Side-chain replacements in a nanobody directed at a Megasphaera DUF3343 protein

The starting design was a nanobody of 122 residues, set against a largely helical face of a DUF3343 domain-containing protein from Megasphaera. All structures and outcomes described here were computed, and none came from measurement.

Target sequence: MERYGLILFPETREAMTAEKEGRAHGFTVRIVPTPGKLVASCGFSLRYELSGEEALYHFLQDLFVRTDGWYHVMRQGLSTEYERWK

Starting nanobody: DVQLVESGGGSVQAGGSLRLSCAASGRTSSIASMAWFRQAPGKEREFVVAIIVSSRATSYADSVKGRFTISVDNAKDTVYLQMNSLKPEDTAVYYCAAKEANLSGRPGKDYWGLGTQVTVSS

A model of the two together, with the target as the first chain:
Amino acid sequence: MERYGLILFPETREAMTAEKEGRAHGFTVRIVPTPGKLVASCGFSLRYELSGEEALYHFLQDLFVRTDGWYHVMRQGLSTEYERWK
Amino acid sequence: DVQLVESGGGSVQAGGSLRLSCAASGRTSSIASMAWFRQAPGKEREFVVAIIVSSRATSYADSVKGRFTISVDNAKDTVYLQMNSLKPEDTAVYYCAAKEANLSGRPGKDYWGLGTQVTVSS
Repeated sequence: MERYGLILFPETREAMTAEKEGRAHGFTVRIVPTPGKLVASCGFSLRYELSGEEALYHFLQDLFVRTDGWYHVMRQGLSTEYERWK
Repeated sequence: DVQLVESGGGSVQAGGSLRLSCAASGRTSSIASMAWFRQAPGKEREFVVAIIVSSRATSYADSVKGRFTISVDNAKDTVYLQMNSLKPEDTAVYYCAAKEANLSGRPGKDYWGLGTQVTVSS
């Protein structure tokens, strides 16, 4: 079983900014394709580790980075489930 | 403690331009990002544009892309909003905002100016 966080964005530039700023400040994040099951404004999302999620959330808010939803992802075998956190 | 003072608001005909300034004073070295918001009568305050001070990365609302440009002068601790091709729909009180970044899992402190009126007539 794999659990991780996923951030959706209104456009690709926001995702790129979030990755760059997050990595620069010690967060483990990477851009991934947005899962087809999620309704999204752009095709790229940011994967993040849940252990630092409160810090990352407030950090991106402090930078006025716009987001379109924060999800918890649970993967087990071929099954993937999404739960909106914010 | 940070104080933000906006200036440059006024009245202009549609198609015209205005340049807003936001001067920051006090403990400005702690500011990580600055933004402009606006509020039209009877509407909620809405995001216009933001800039990350260190990297100069910017984010614009779709309604202003291509018409508005944010810039920062670190030597003066001042952020500017150049507004071109103004429309009556841009009429609002424009607020400058600034945020400190906080990595501890709590929100960074935010600061707001008192706003400056922009009126665009047809």

Residues are numbered sequentially along each chain, without an antibody numbering scheme. The binder's S33, A35, F37, A50 and K99 gathered around F64, a loop residue of the target. In CDR2, I52 lay against target E21 and L63, while S55, T58 and S59 hydrogen-bonded to target E21, R13 and E14, respectively. CDR3 covered target H25, H58 and F59 and made two backbone hydrogen bonds to target D62. Each design was compared with the template, the best design up to that point, beginning with this one.

Scoring A35I+A50W+G105P suggested much poorer binding, and no reliable pose emerged. Both alanines, in CDR1 and CDR2, had packed against target F64, while G105 in CDR3 had grazed target E54, A55 and H58. Crowding around F64 or a stiffened loop could have been responsible, but the three replacements could not be separated.

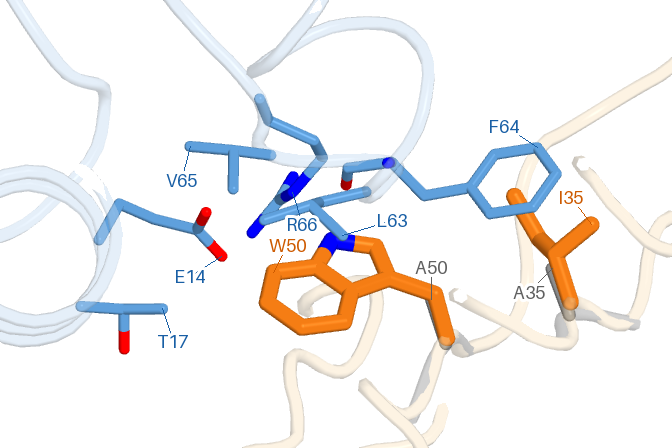
A50W and A35I on the template's pose near target L63, F64 and V65, with old side chains gray, new ones orange and target residues blue. The close-ups each come from a single predicted structure, whose polar contacts are dashed; the discussion ignores those that don't recur across predictions.

In predicted binding, A50P+G105R was a long step backward, and its placement was uncertain. Proline removed a backbone NH where A50 had met target F64, and arginine put a long, charged chain in place of a flexible glycine. Either might have disturbed the fit.

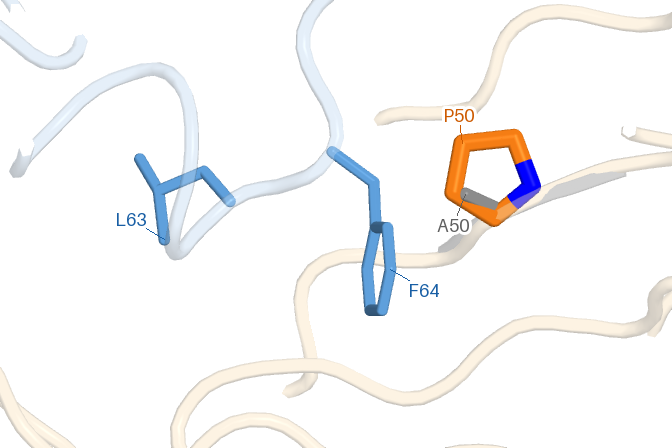
A50P on the template's pose, beside target L63 and F64.

A35I+R106N+G108Y amounted to a severe downgrade in modeled binding, again without a dependable pose. In CDR3, R106 had only brushed target H58 and D62, but the backbone of G108 had hydrogen-bonded to that aspartate. A tyrosine may have been hard to fit so close to the target, although it was not tested alone.

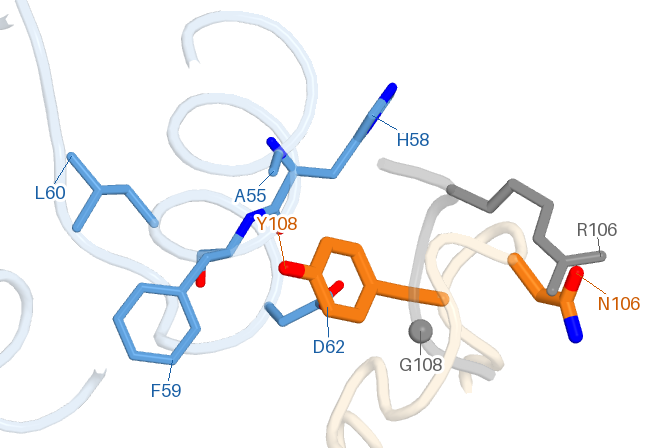
G108Y and R106N on the template's pose, near target H58, F59 and D62.

Modeling suggested that with I52S+A57L the binder lost much of its affinity, and no trustworthy complex was obtained. Serine offered little of the nonpolar surface that I52 had laid against target E21 and L63. Leucine also added bulk to CDR2 where A57 had scarcely reached target T17.

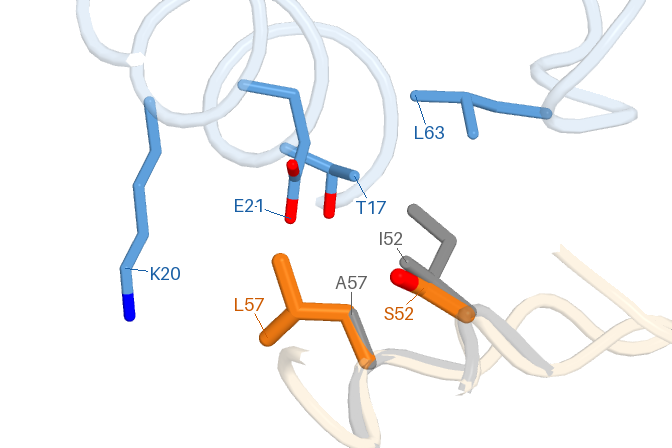
I52S and A57L on the template's pose, near target T17, E21 and L63.

Put simply, I52E+G105A was predicted to make the binder stick far less tightly, with no settled pose. Glutamate would have brought a negative charge up to target E21. Both designs lacking I52 had fared badly, which hinted at a need for nonpolar packing there, though each carried a second replacement.

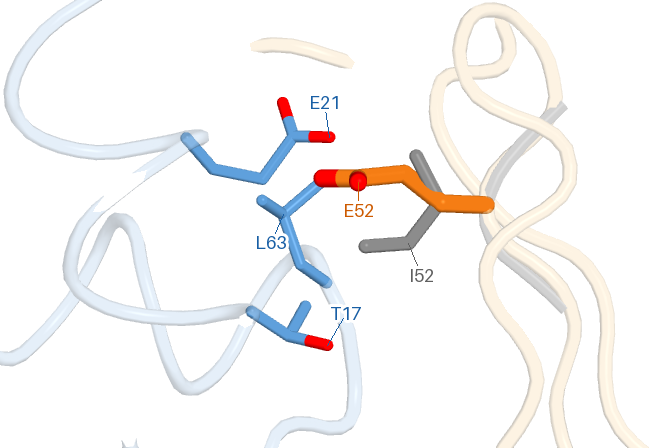
I52E on the template's pose, near target T17, E21 and L63.

Scoring A98G+A101L+N102A, all in CDR3, suggested better binding. Whereas A101 had packed only against target F59, L101 reached H25, F59, D62 and L63. A102 kept the backbone hydrogen bond to target D62, which required no asparagine side chain, and G98 lightly touched target F64. The binder's L103 lost contact with target F27, and its K65 moved away from the like charge of target R66. Fuller packing by leucine was a plausible but unisolated cause of the gain. This design became the template.

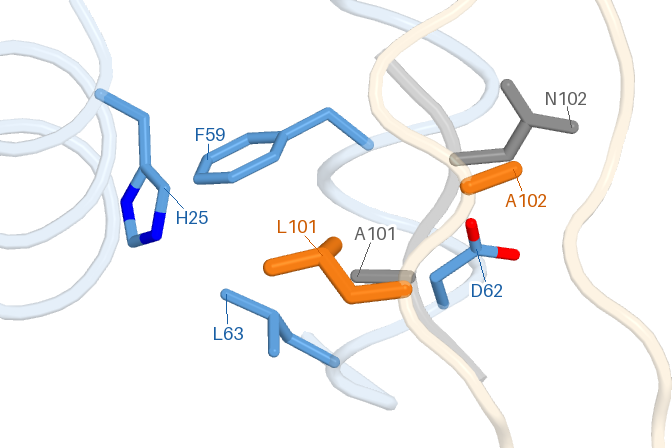
A101L and N102A with target H25, F59, D62 and L63.

In predicted binding, A50Y was neither a gain nor a loss. Tyrosine kept the contact with target F64, added packing against E14 and V65, and hydrogen-bonded to E14. However, the binder's K99 lost the salt bridge it made to target D62 in the template, and the hydrogen bond from S33 shifted from the backbone of target D62 to that of L63. These changes may have canceled out. Position 50 could evidently hold a large ring, but the template kept alanine.

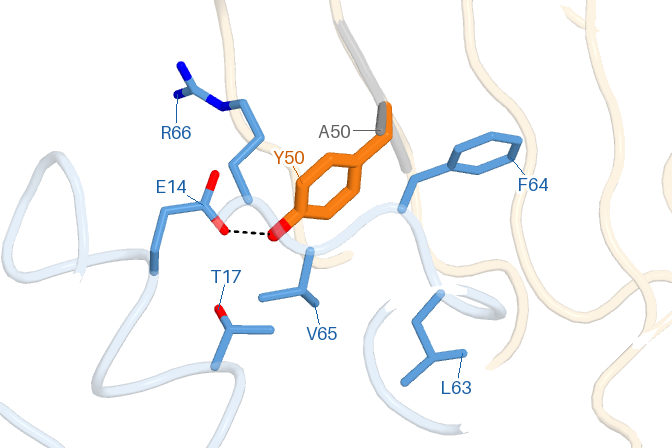
A50Y with target E14, F64, V65 and neighboring residues.

G105N was a major downgrade in modeled binding. In the template, the backbone of G105 had hydrogen-bonded to target H58, whereas asparagine made no lasting contact. The binder's P107 also left H58, and K99 traded its salt bridge with target D62 for a hydrogen bond to the backbone of Q61. This part of CDR3 appeared to have lifted away, and the replacement was dropped.

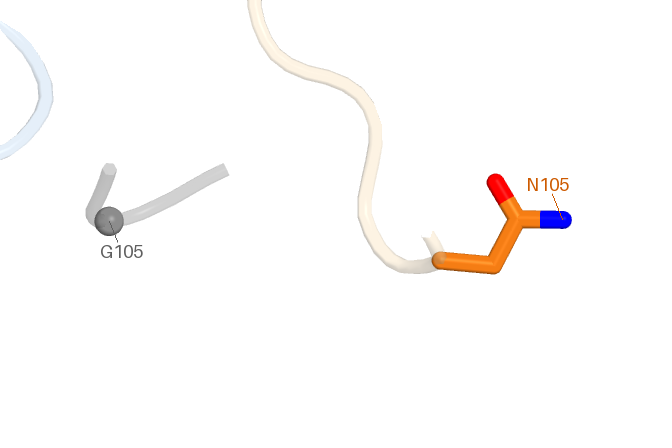
G105N with the template laid onto the new pose, where no target residue is near enough to be drawn.

Modeling suggested that with K99R+D110L the binder gained affinity. Arginine preserved the lysine's packing against target D62 and F64 and its salt bridge to D62. At the end of CDR3, D110 had made no steady contact, but L110 packed against target F64. Exchanging a carboxylate for a hydrocarbon beside an aromatic ring made chemical sense, although arginine may have shared the credit. Both replacements entered the template.

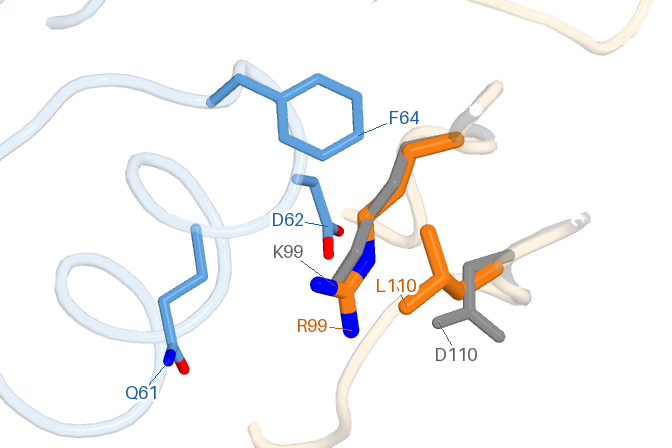
K99R and D110L with target Q61, D62 and F64.

G105N, tried on this new template, was predicted to make the binder stick more tightly. N105 retained the backbone hydrogen bond to target H58, packed against E54 and added a hydrogen bond to the backbone of A55. The same replacement had thus given opposite results in two backgrounds. Perhaps R99 and L110 held CDR3 where the asparagine could reach its partners. N105 was carried forward.

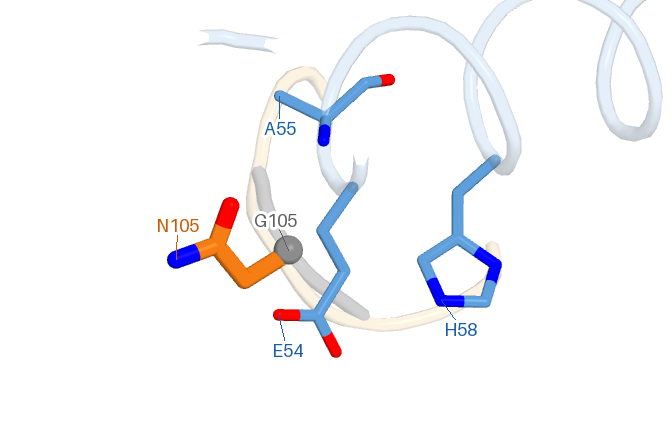
G105N with target E54, A55 and H58.

Scoring S33A+V53T suggested essentially unchanged binding. Alanine in CDR1 gave up the serine's hydrogen bond to the backbone of target D62 but still packed against L63 and F64. Position 53 in CDR2 had no steady contact as either valine or threonine. The template was retained.

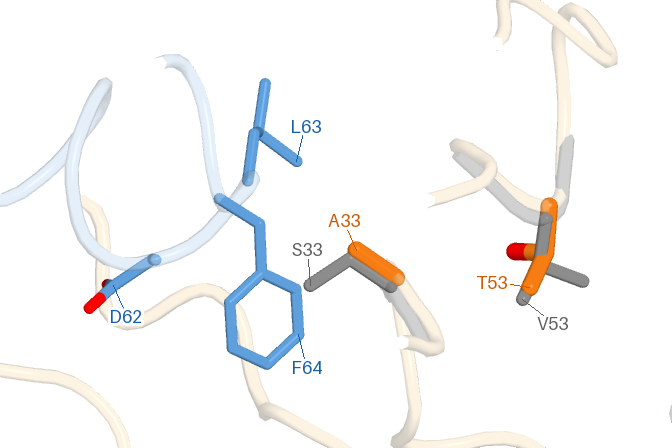
S33A and V53T near target D62, L63 and F64.

In predicted binding, L103I+S104L fell far behind the template. L103 had packed against target H25 and F59, and S104 had skimmed E54, A55 and H58, but neither new CDR3 residue stayed in contact. Isoleucine branches closer to the backbone than leucine and may have suited the aromatic patch poorly, though the added bulk at 104 could also have mattered.

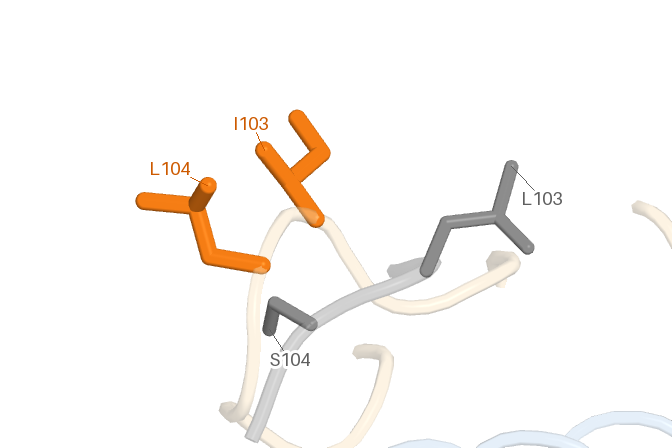
L103I and S104L with the template laid onto the new pose, where no target residue is near enough to be drawn.

A35V+R106L+P107L was a steep downgrade in modeled binding. V35 still packed against target F64, L106 still grazed H58, and L107 added Q61 to the proline's contact with H58. Elsewhere, the binder's S33 lost both its hydrogen bond to target D62 and its packing on F64, and framework residue F47 shifted from target R66 to F64. The packing around F64 seemed to have been rearranged, but no single replacement could be blamed.

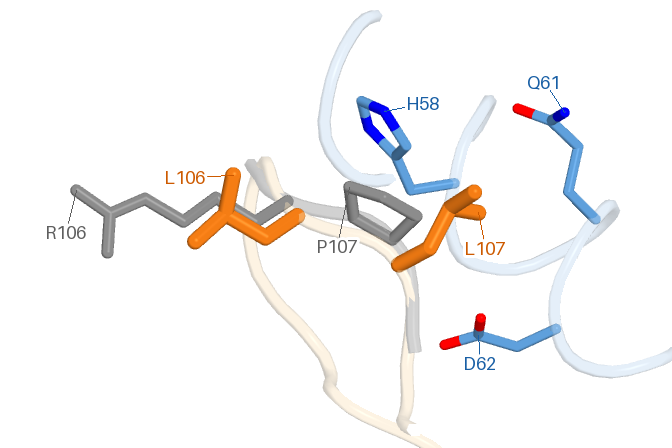
P107L and R106L with target H58, Q61 and D62.

Modeling suggested that with L103I+P107V the binder lost a great deal of affinity. Valine touched target H58 as proline had, but I103 again failed to hold the leucine's contacts with target H25 and F59. The repeated loss pointed toward position 103, although removing proline might also have loosened the loop.

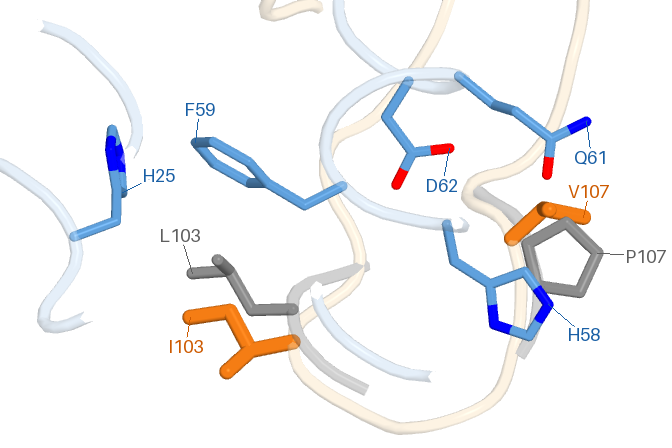
P107V and L103I near target H25, H58, F59 and D62.

S33A alone was predicted to leave the binder sticking about as tightly as before. The hydrogen bond to the backbone of target D62 disappeared while packing against L63 and F64 remained, so the hydroxyl appeared dispensable. With no gain on offer, the template kept serine.

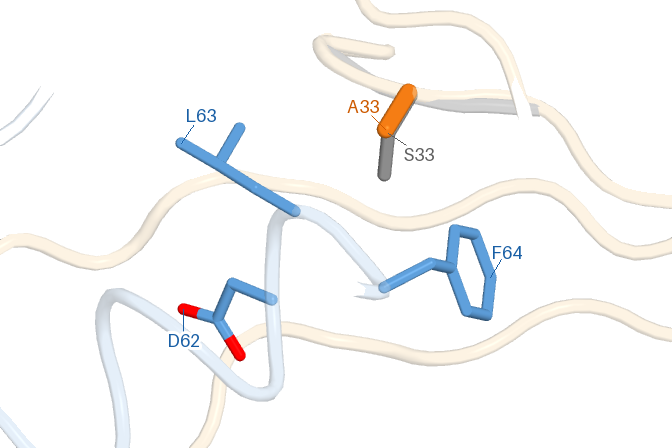
S33A with target D62, L63 and F64.

Scoring S33T suggested much poorer binding. Threonine kept the serine's hydrogen bond and packing, and the only new contact brought the binder's K65 near the like charge of target R66. The contacts did not readily explain so large a loss. Since alanine was tolerated, the extra methyl group may have strained a tight site.

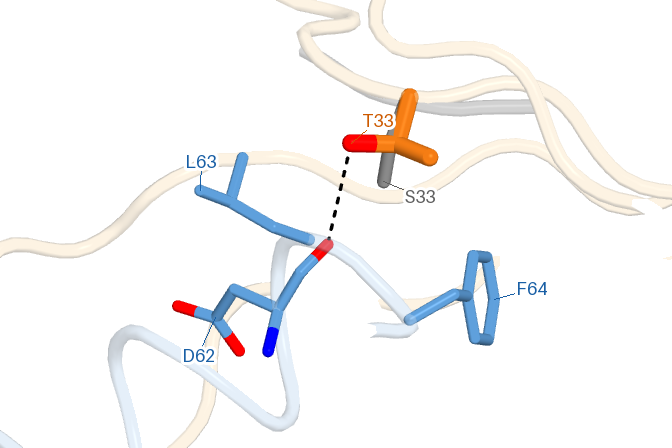
S33T with target D62, L63 and F64.

In predicted binding, T58D was level with the template. T58 in CDR2 had hydrogen-bonded to target R13 through both backbone and side chain, and aspartate substituted a salt bridge. One polar pairing apparently served as well as the other, and threonine stayed.

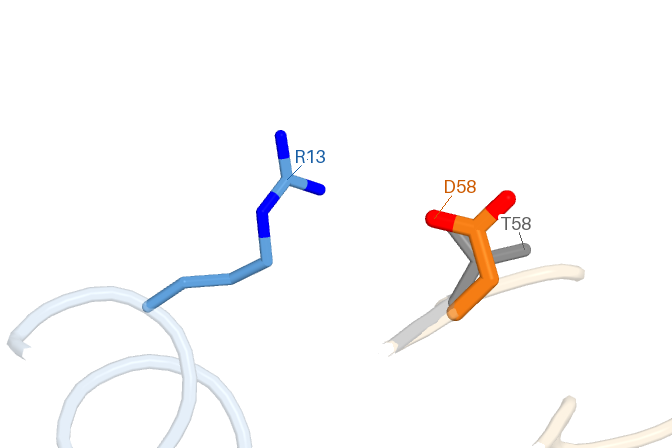
T58D with target R13.

S33D+T58L+R99Y was a heavy downgrade in modeled binding, and the binder adopted a different pose. D33 left target D62, L63 and F64 to hydrogen-bond with T12, and L58, unable to make a side-chain hydrogen bond to target R13, merely brushed M16. Y99 lay against target S41, C42 and G43. Removing the salt bridge to target D62 while placing an acid nearby may have disfavored the original site.

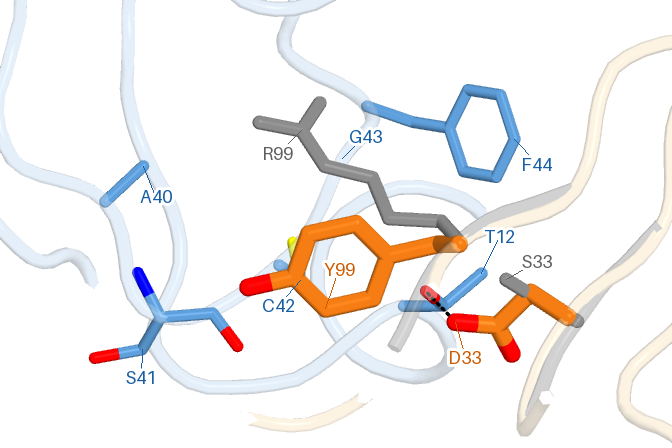
R99Y and S33D with the template laid onto the new pose, near target T12, S41, C42 and G43.

The best design overall was therefore A98G+K99R+A101L+N102A+G105N+D110L, with every replacement in CDR3. It was predicted to bind far better than the starting nanobody, and its interface was modeled with confidence.

Final nanobody: DVQLVESGGGSVQAGGSLRLSCAASGRTSSIASMAWFRQAPGKEREFVVAIIVSSRATSYADSVKGRFTISVDNAKDTVYLQMNSLKPEDTAVYYCAGRELALSNRPGKLYWGLGTQVTVSS

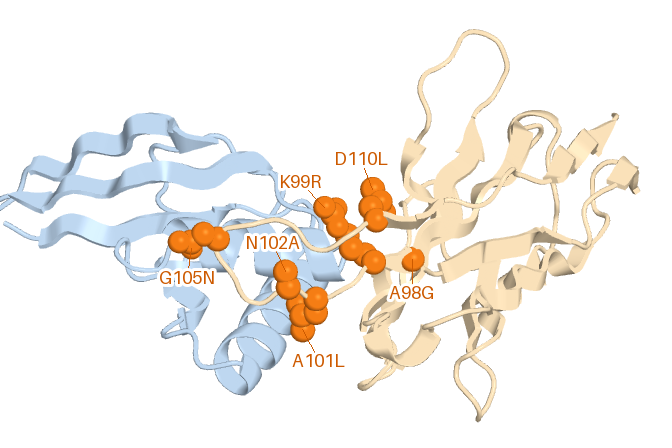
The whole final complex, with the target pale blue, the binder pale orange and the side chains that differ from the start as orange spheres.

On this target, the predictions favored a close, mostly nonpolar enclosure of F64, formed by serine or alanine at binder position 33, A35, F37, alanine or tyrosine at 50, and L110. They favored leucines at 101 and 103 over target H25 and F59, with I52 against target E21 and L63. Target D62 was best served by a positive side chain at 99 and backbone hydrogen bonds from 102 and 108, and target R13 by threonine or aspartate at 58. Asparagine at 105 was favored beside target E54, A55 and H58, but only once R99 and L110 were present.

The clearest replacement to avoid was threonine at 33. The predictions also went against larger residues at 35 or 108, polar residues at 52, isoleucine at 103 and the loss of P107, although each of these was seen only in combination with other changes.